A partly exposed β-sheet poses an awkward chemical problem: its hydrophobic side chains lie among charged ones, and a binder has to cover the former without stranding the latter away from water. The target here, small ribosomal subunit protein bS6, presented such a surface, bordered by loops. All the structures and outcomes below came from model predictions rather than experiments.

Target sequence: MFDDIPCAIIPESFKSTIVFREDTSIAVKEKQTKAVTELLASRVEPVRNYELVIIFRPELTKEKVDAGVEHVTKTVKERGGNITSVEPWGKRKLAYPIKHQAEGIYNLIKFTAGSQVTKKLNADLRISEDVLRHLIVKIED

Starting minibinder, 77 residues: DNVAEAMFRRGKEEGVSFEEMQERMAAYIRRELGKPDDIAMLIAILGWSYYQNGEYRKARQVLRQLRNYLDEKKRAQ

Each trial placed one or two substitutions in the current lead, meaning the best binder so far.

The first trial, p.Arg57Tyr in helix 4, left predicted affinity about the same. Arginine had rested against the target's terminal Asp141 and hydrogen-bonded to its backbone. Tyrosine kept the packing without the bond, suggesting that this bond contributed little. The starting design remained the current lead.

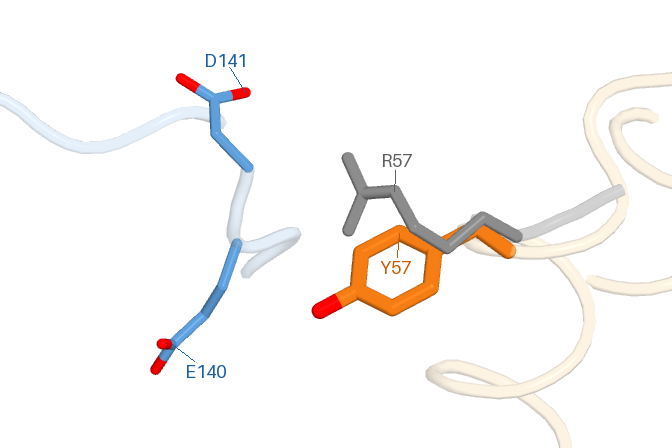
The p.Arg57Tyr substitution beside target Glu140 and Asp141, with the old side chain gray, the new one orange and target residues blue. Each close-up shows one of several predicted models, with close polar atoms joined by dashes; the description keeps to bonds found in a majority of the models.

Farther along helix 4, p.Gln65Phe was predicted to be tolerated, without benefit, and was not kept. Glutamine had only grazed the target, whereas phenylalanine lay against target Val137. Contacts elsewhere were both gained and lost, possibly offsetting this small hydrophobic addition.

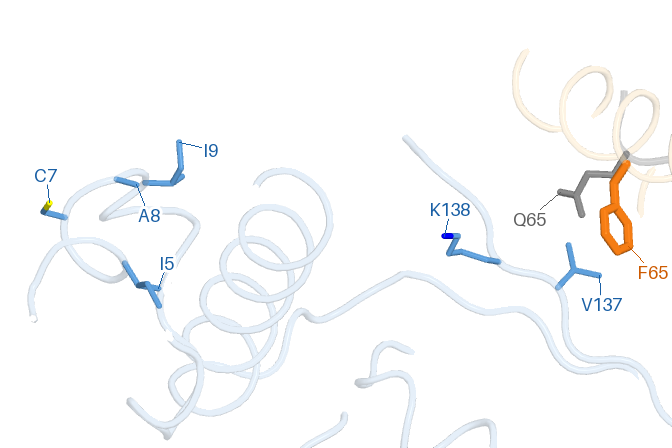
The p.Gln65Phe substitution near target Ala8, Val137 and Lys138.

With p.Gln61Glu and p.Gln65Arg together, predicted affinity decreased. Binder Gln61 had contacted target Ile139 and Glu140 and hydrogen-bonded to the latter's backbone, but glutamate hardly reached Glu140. Arg65 gained a bond to the backbone of target Lys138. Replacing a neutral amide with an acid beside the target's acidic tail may have outweighed that gain, although neither substitution was tested alone.

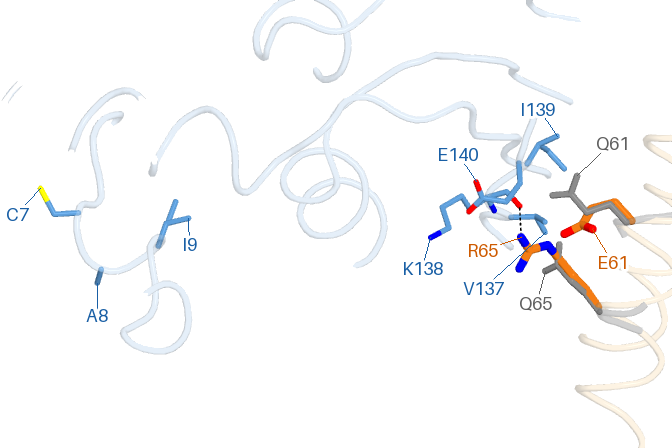
The p.Gln61Glu and p.Gln65Arg substitutions alongside target Lys138, Ile139 and Glu140.

In helix 3, p.Ile43Tyr increased predicted affinity. Isoleucine had scarcely met target Leu135, while tyrosine covered both Leu135 and Val137. The longer aromatic side chain probably shielded more of this hydrophobic strand surface, though smaller shifts elsewhere, including binder Ala26 meeting target Tyr96, may have helped. This variant became the current lead.

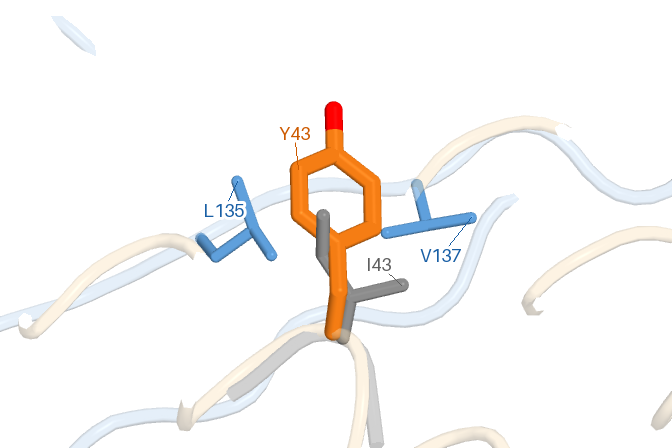
The p.Ile43Tyr substitution with target Leu135 and Val137.

Predicted binding was far weaker after p.Lys12Glu in helix 1 and p.Met21Phe in helix 2. Neither position made a consistent target contact before or after, so the interface contacts did not explain the result. The charge reversal or the bulkier ring might have disturbed the binder's own fold.

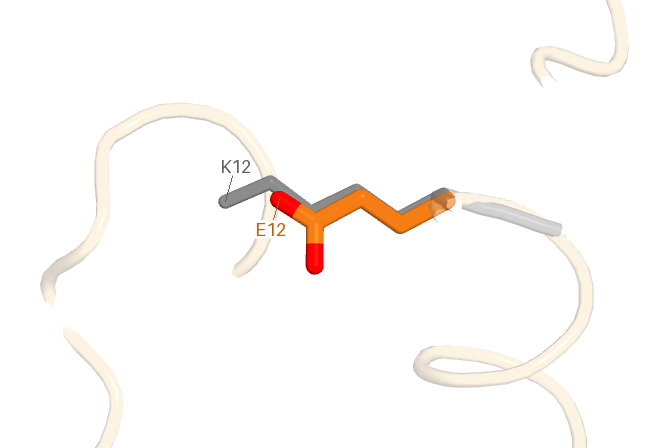
The p.Lys12Glu substitution, with no target residue near enough to draw.

The combination of p.Gln22Leu and p.Gln61Glu scored far below the current lead. The two glutamines, in helices 2 and 4, had hydrogen-bonded to the target backbone at Lys93 and Glu140, respectively. The variant could not be placed reliably on the target, leaving its contacts unknown. Neither leucine nor charged glutamate can donate a side-chain hydrogen bond, so two separate anchors may have been lost at once.

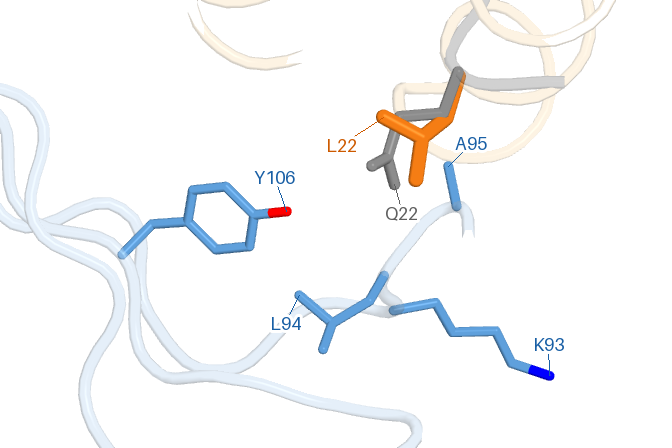
The p.Gln22Leu substitution near target Lys93, Ala95 and Tyr106.

Pairing p.Ser49Met with p.Gln61His lowered predicted affinity sharply. Methionine in helix 3 touched target Trp89, as serine had, while histidine bonded to the target backbone at Lys138 instead of Glu140. Binder Phe18, Leu42 and Leu46 each lost a contact with the sheet. Crowding at position 49 or the relocated hydrogen bond could have shifted how the binder sat.

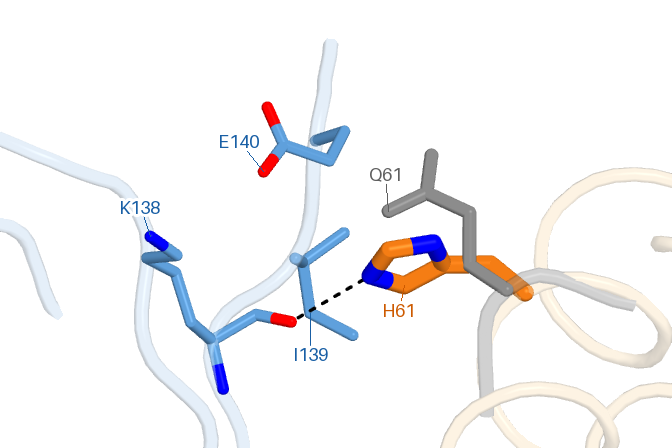
The p.Gln61His substitution beside target Lys138, Ile139 and Glu140.

Next, p.Gln22Val with p.Ser49Phe was predicted to be damaging. Valine still met target Ala95 but gave up the hydrogen bond to the Lys93 backbone. Phenylalanine retained serine's contact with target Trp89, while binder Phe18 lost its own contact with that ring. The result fitted a need for an amide at 22, a small residue at 49, or both.

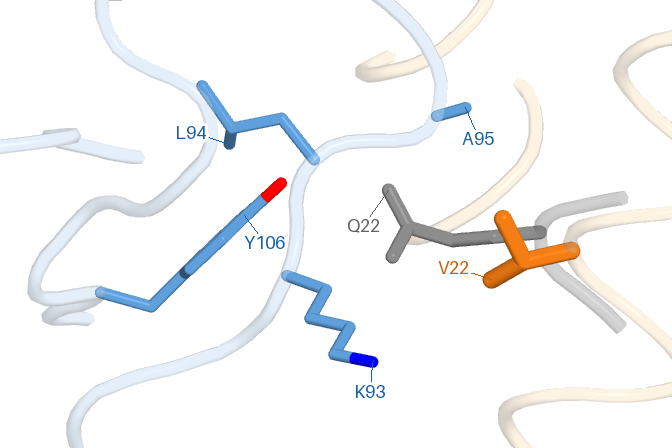
The p.Gln22Val substitution with target Lys93, Leu94, Ala95 and Tyr106.

On its own, p.Phe18Val in helix 2 scored about level with the current lead and was not carried forward. Phenylalanine had lain against target Trp89 and Arg92, whereas valine only brushed Arg92. The aromatic contact therefore seemed dispensable, which also made its loss an unlikely explanation for the previous two results.

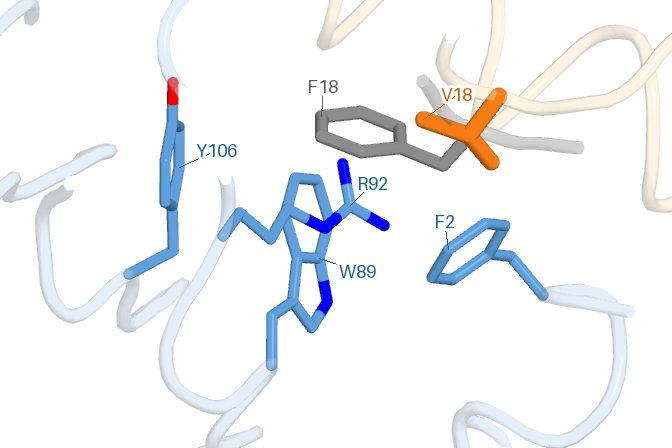
The p.Phe18Val substitution near target Trp89, Arg92 and Tyr106.

Predicted affinity was lower with p.Pro36Met and p.Leu42Val. In the loop before helix 3, methionine preserved proline's contact with target Tyr96. Within the helix, leucine had spanned target Val53, Ile55, Arg133, His134 and Leu135, but valine reached only Val53 and Leu135. The shorter, β-branched residue, which also favors helices less, was the likelier cause, though the pairing left that unproven.

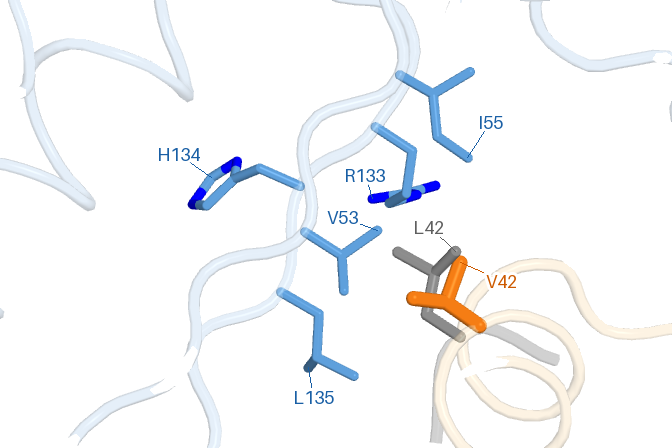
The p.Leu42Val substitution among target Val53, Ile55, Arg133, His134 and Leu135.

Together, p.Asp38Trp and p.Asn53Arg, at opposite ends of helix 3, were predicted to be advantageous. Aspartate had touched target Ile98 and formed a salt bridge with Arg133. Tryptophan traded that bridge for broad packing against target Ile55, Leu94, Tyr96, Ile98 and Arg133, plus a hydrogen bond to the Tyr96 backbone. An indole plausibly suited this junction of sheet and loop because it combines a large nonpolar face with an NH donor.

At binder position 53, asparagine had lacked a steady partner, while arginine formed a salt bridge with target Glu87, albeit near the positive Lys110. Binder Glu19 also gained a bridge to target Arg92. The credit could not be divided between the substitutions, and both joined Tyr43 in the current lead.

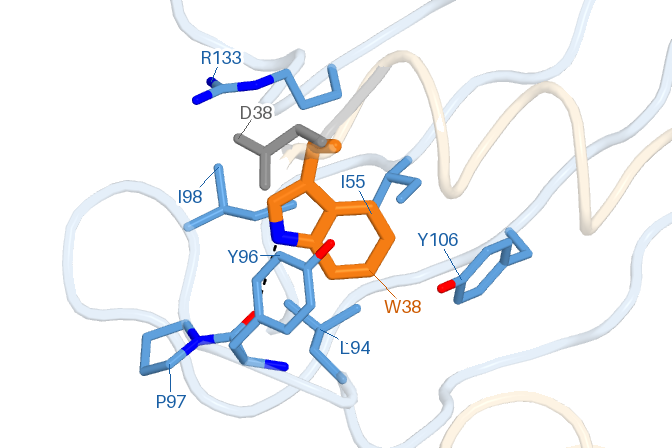
The p.Asp38Trp substitution among target Ile55, Leu94, Tyr96, Ile98 and Arg133.

Introducing p.Glu19Asp and p.Asp37Leu made little difference to predicted binding, and neither was retained. The shorter acid in helix 2 lost the salt bridge to target Arg92. At loop position 37, a marginal contact with target Tyr96 became a hydrogen bond through leucine's backbone. These effects were presumably small or cancelled each other.

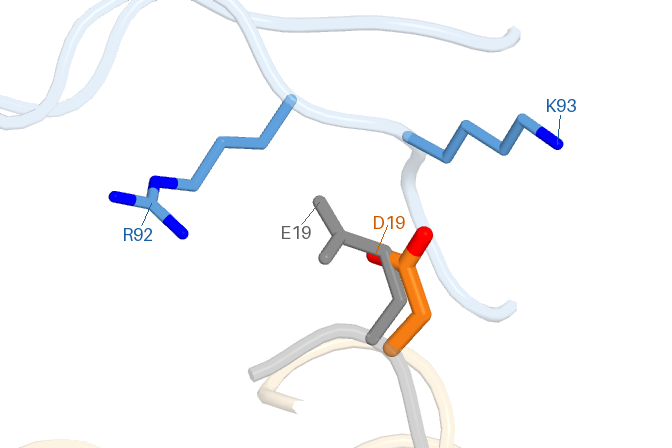
The p.Glu19Asp substitution beside target Arg92 and Lys93.

In helix 4, p.Lys58His was predicted to be tolerated but did not displace the current lead. Histidine leaned on target Ile139 as lysine had, so this contact apparently did not require a full positive charge. The bridge from binder Glu19 to target Arg92 disappeared again without evident cost.

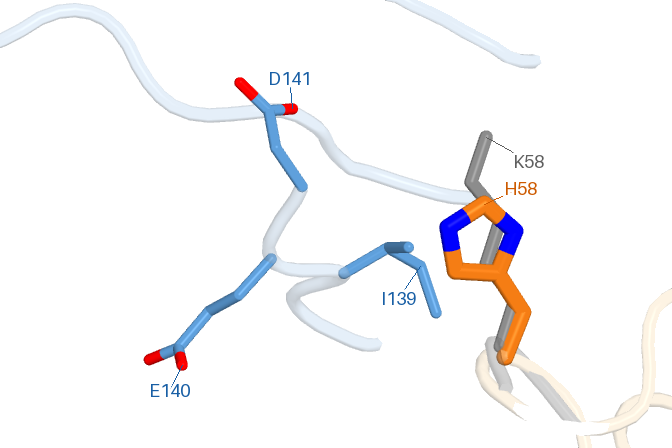
The p.Lys58His substitution near target Ile139, Glu140 and Asp141.

Predicted affinity held steady with p.Pro36Ile, and proline stayed. Both residues sat against target Tyr96, suggesting that another nonpolar side chain could serve in this loop. That strengthened the suspicion that shortening binder Leu42 had caused the earlier decrease, although isoleucine was an imperfect stand-in for methionine.

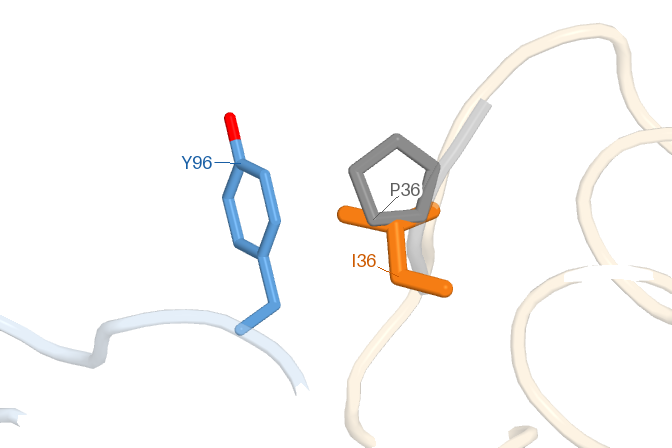
The p.Pro36Ile substitution next to target Tyr96.

A variant carrying p.Leu46Arg and p.Tyr50Lys in helix 3 scored below the current lead. Leucine had covered target Glu51, Val53, Leu108 and Val137, while tyrosine had hydrogen-bonded to Glu51 and also contacted Lys110 and Ile139. Both new residues formed salt bridges with target Glu51, but arginine lost Leu108, and lysine lost Ile139 while bringing its charge near Lys110. The ion pairs probably failed to repay the lost packing and the cost of partly burying charges.

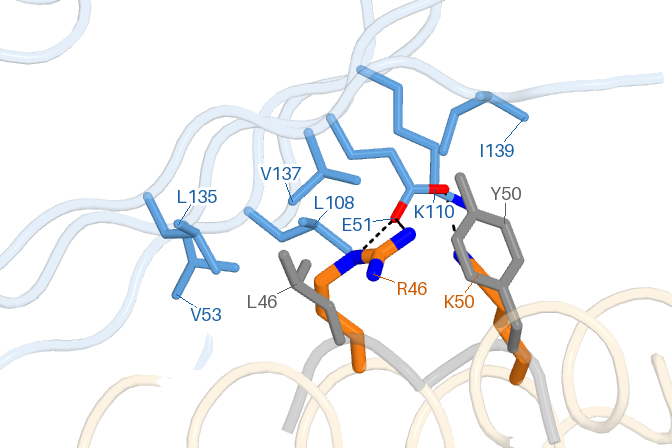
The p.Leu46Arg and p.Tyr50Lys substitutions facing target Glu51, Val53, Leu108, Lys110, Val137 and Ile139.

Combining p.Glu23Arg with p.Trp38Asp weakened predicted binding. Position 23 in helix 2 went from skimming target Ala95 to having no stable contact. Aspartate at 38 restored the salt bridge to target Arg133 but surrendered the packing against Ile55, Leu94 and Tyr96. With binder Arg53 still present, the decrease pointed to a real contribution from tryptophan, though the charge reversal at 23 could also have mattered.

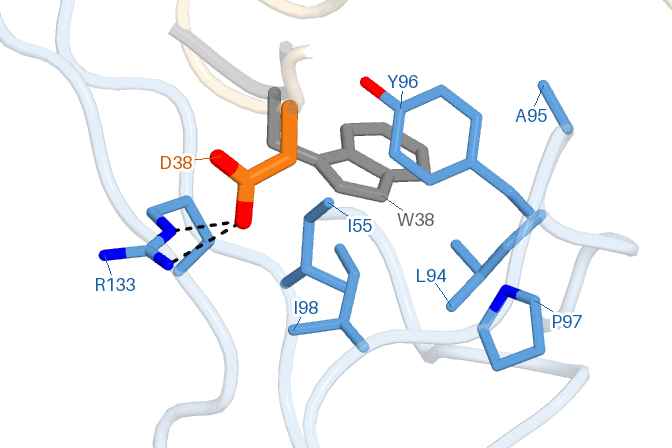
The p.Trp38Asp substitution with target Ile55, Leu94, Tyr96, Ile98 and Arg133.

The best design overall carried p.Asp38Trp, p.Ile43Tyr and p.Asn53Arg. Its predicted affinity was far higher than that of the starting design, and its interface was modelled with confidence.

Final sequence: DNVAEAMFRRGKEEGVSFEEMQERMAAYIRRELGKPDWIAMLYAILGWSYYQRGEYRKARQVLRQLRNYLDEKKRAQ

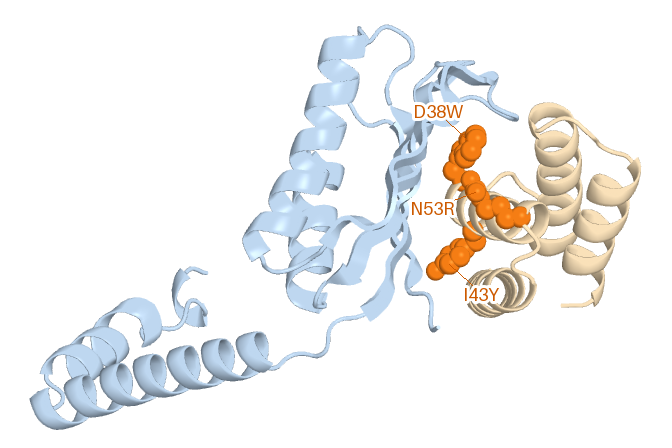
The whole final complex, with the target pale blue, the binder pale orange and side chains that differ from the start as orange spheres.

Overall, the predictions favored a binder whose helix 3 laid substantial hydrophobic side chains across the sheet: Trp38 beside the target loop bearing Tyr96, Leu42 and Leu46 in the middle, and Tyr43 over target Leu135 and Val137. Only Tyr43 had its benefit isolated by a single substitution. Around that core, they favored binder Tyr50 bonding to target Glu51, possibly Arg53 pairing with target Glu87, and neutral glutamines at 22 and 61 holding the target backbone. Binder positions 18, 19, 36, 37, 57, 58 and 65 each accepted a replacement with little predicted effect.

The warnings all came from paired substitutions and were correspondingly less certain. The predictions disfavored replacing either anchoring glutamine, shortening Leu42, enlarging Ser49, or assuming that binder residues away from the interface were free to change. They also went against exchanging broad nonpolar packing at binder positions 38, 46 and 50 for salt bridges.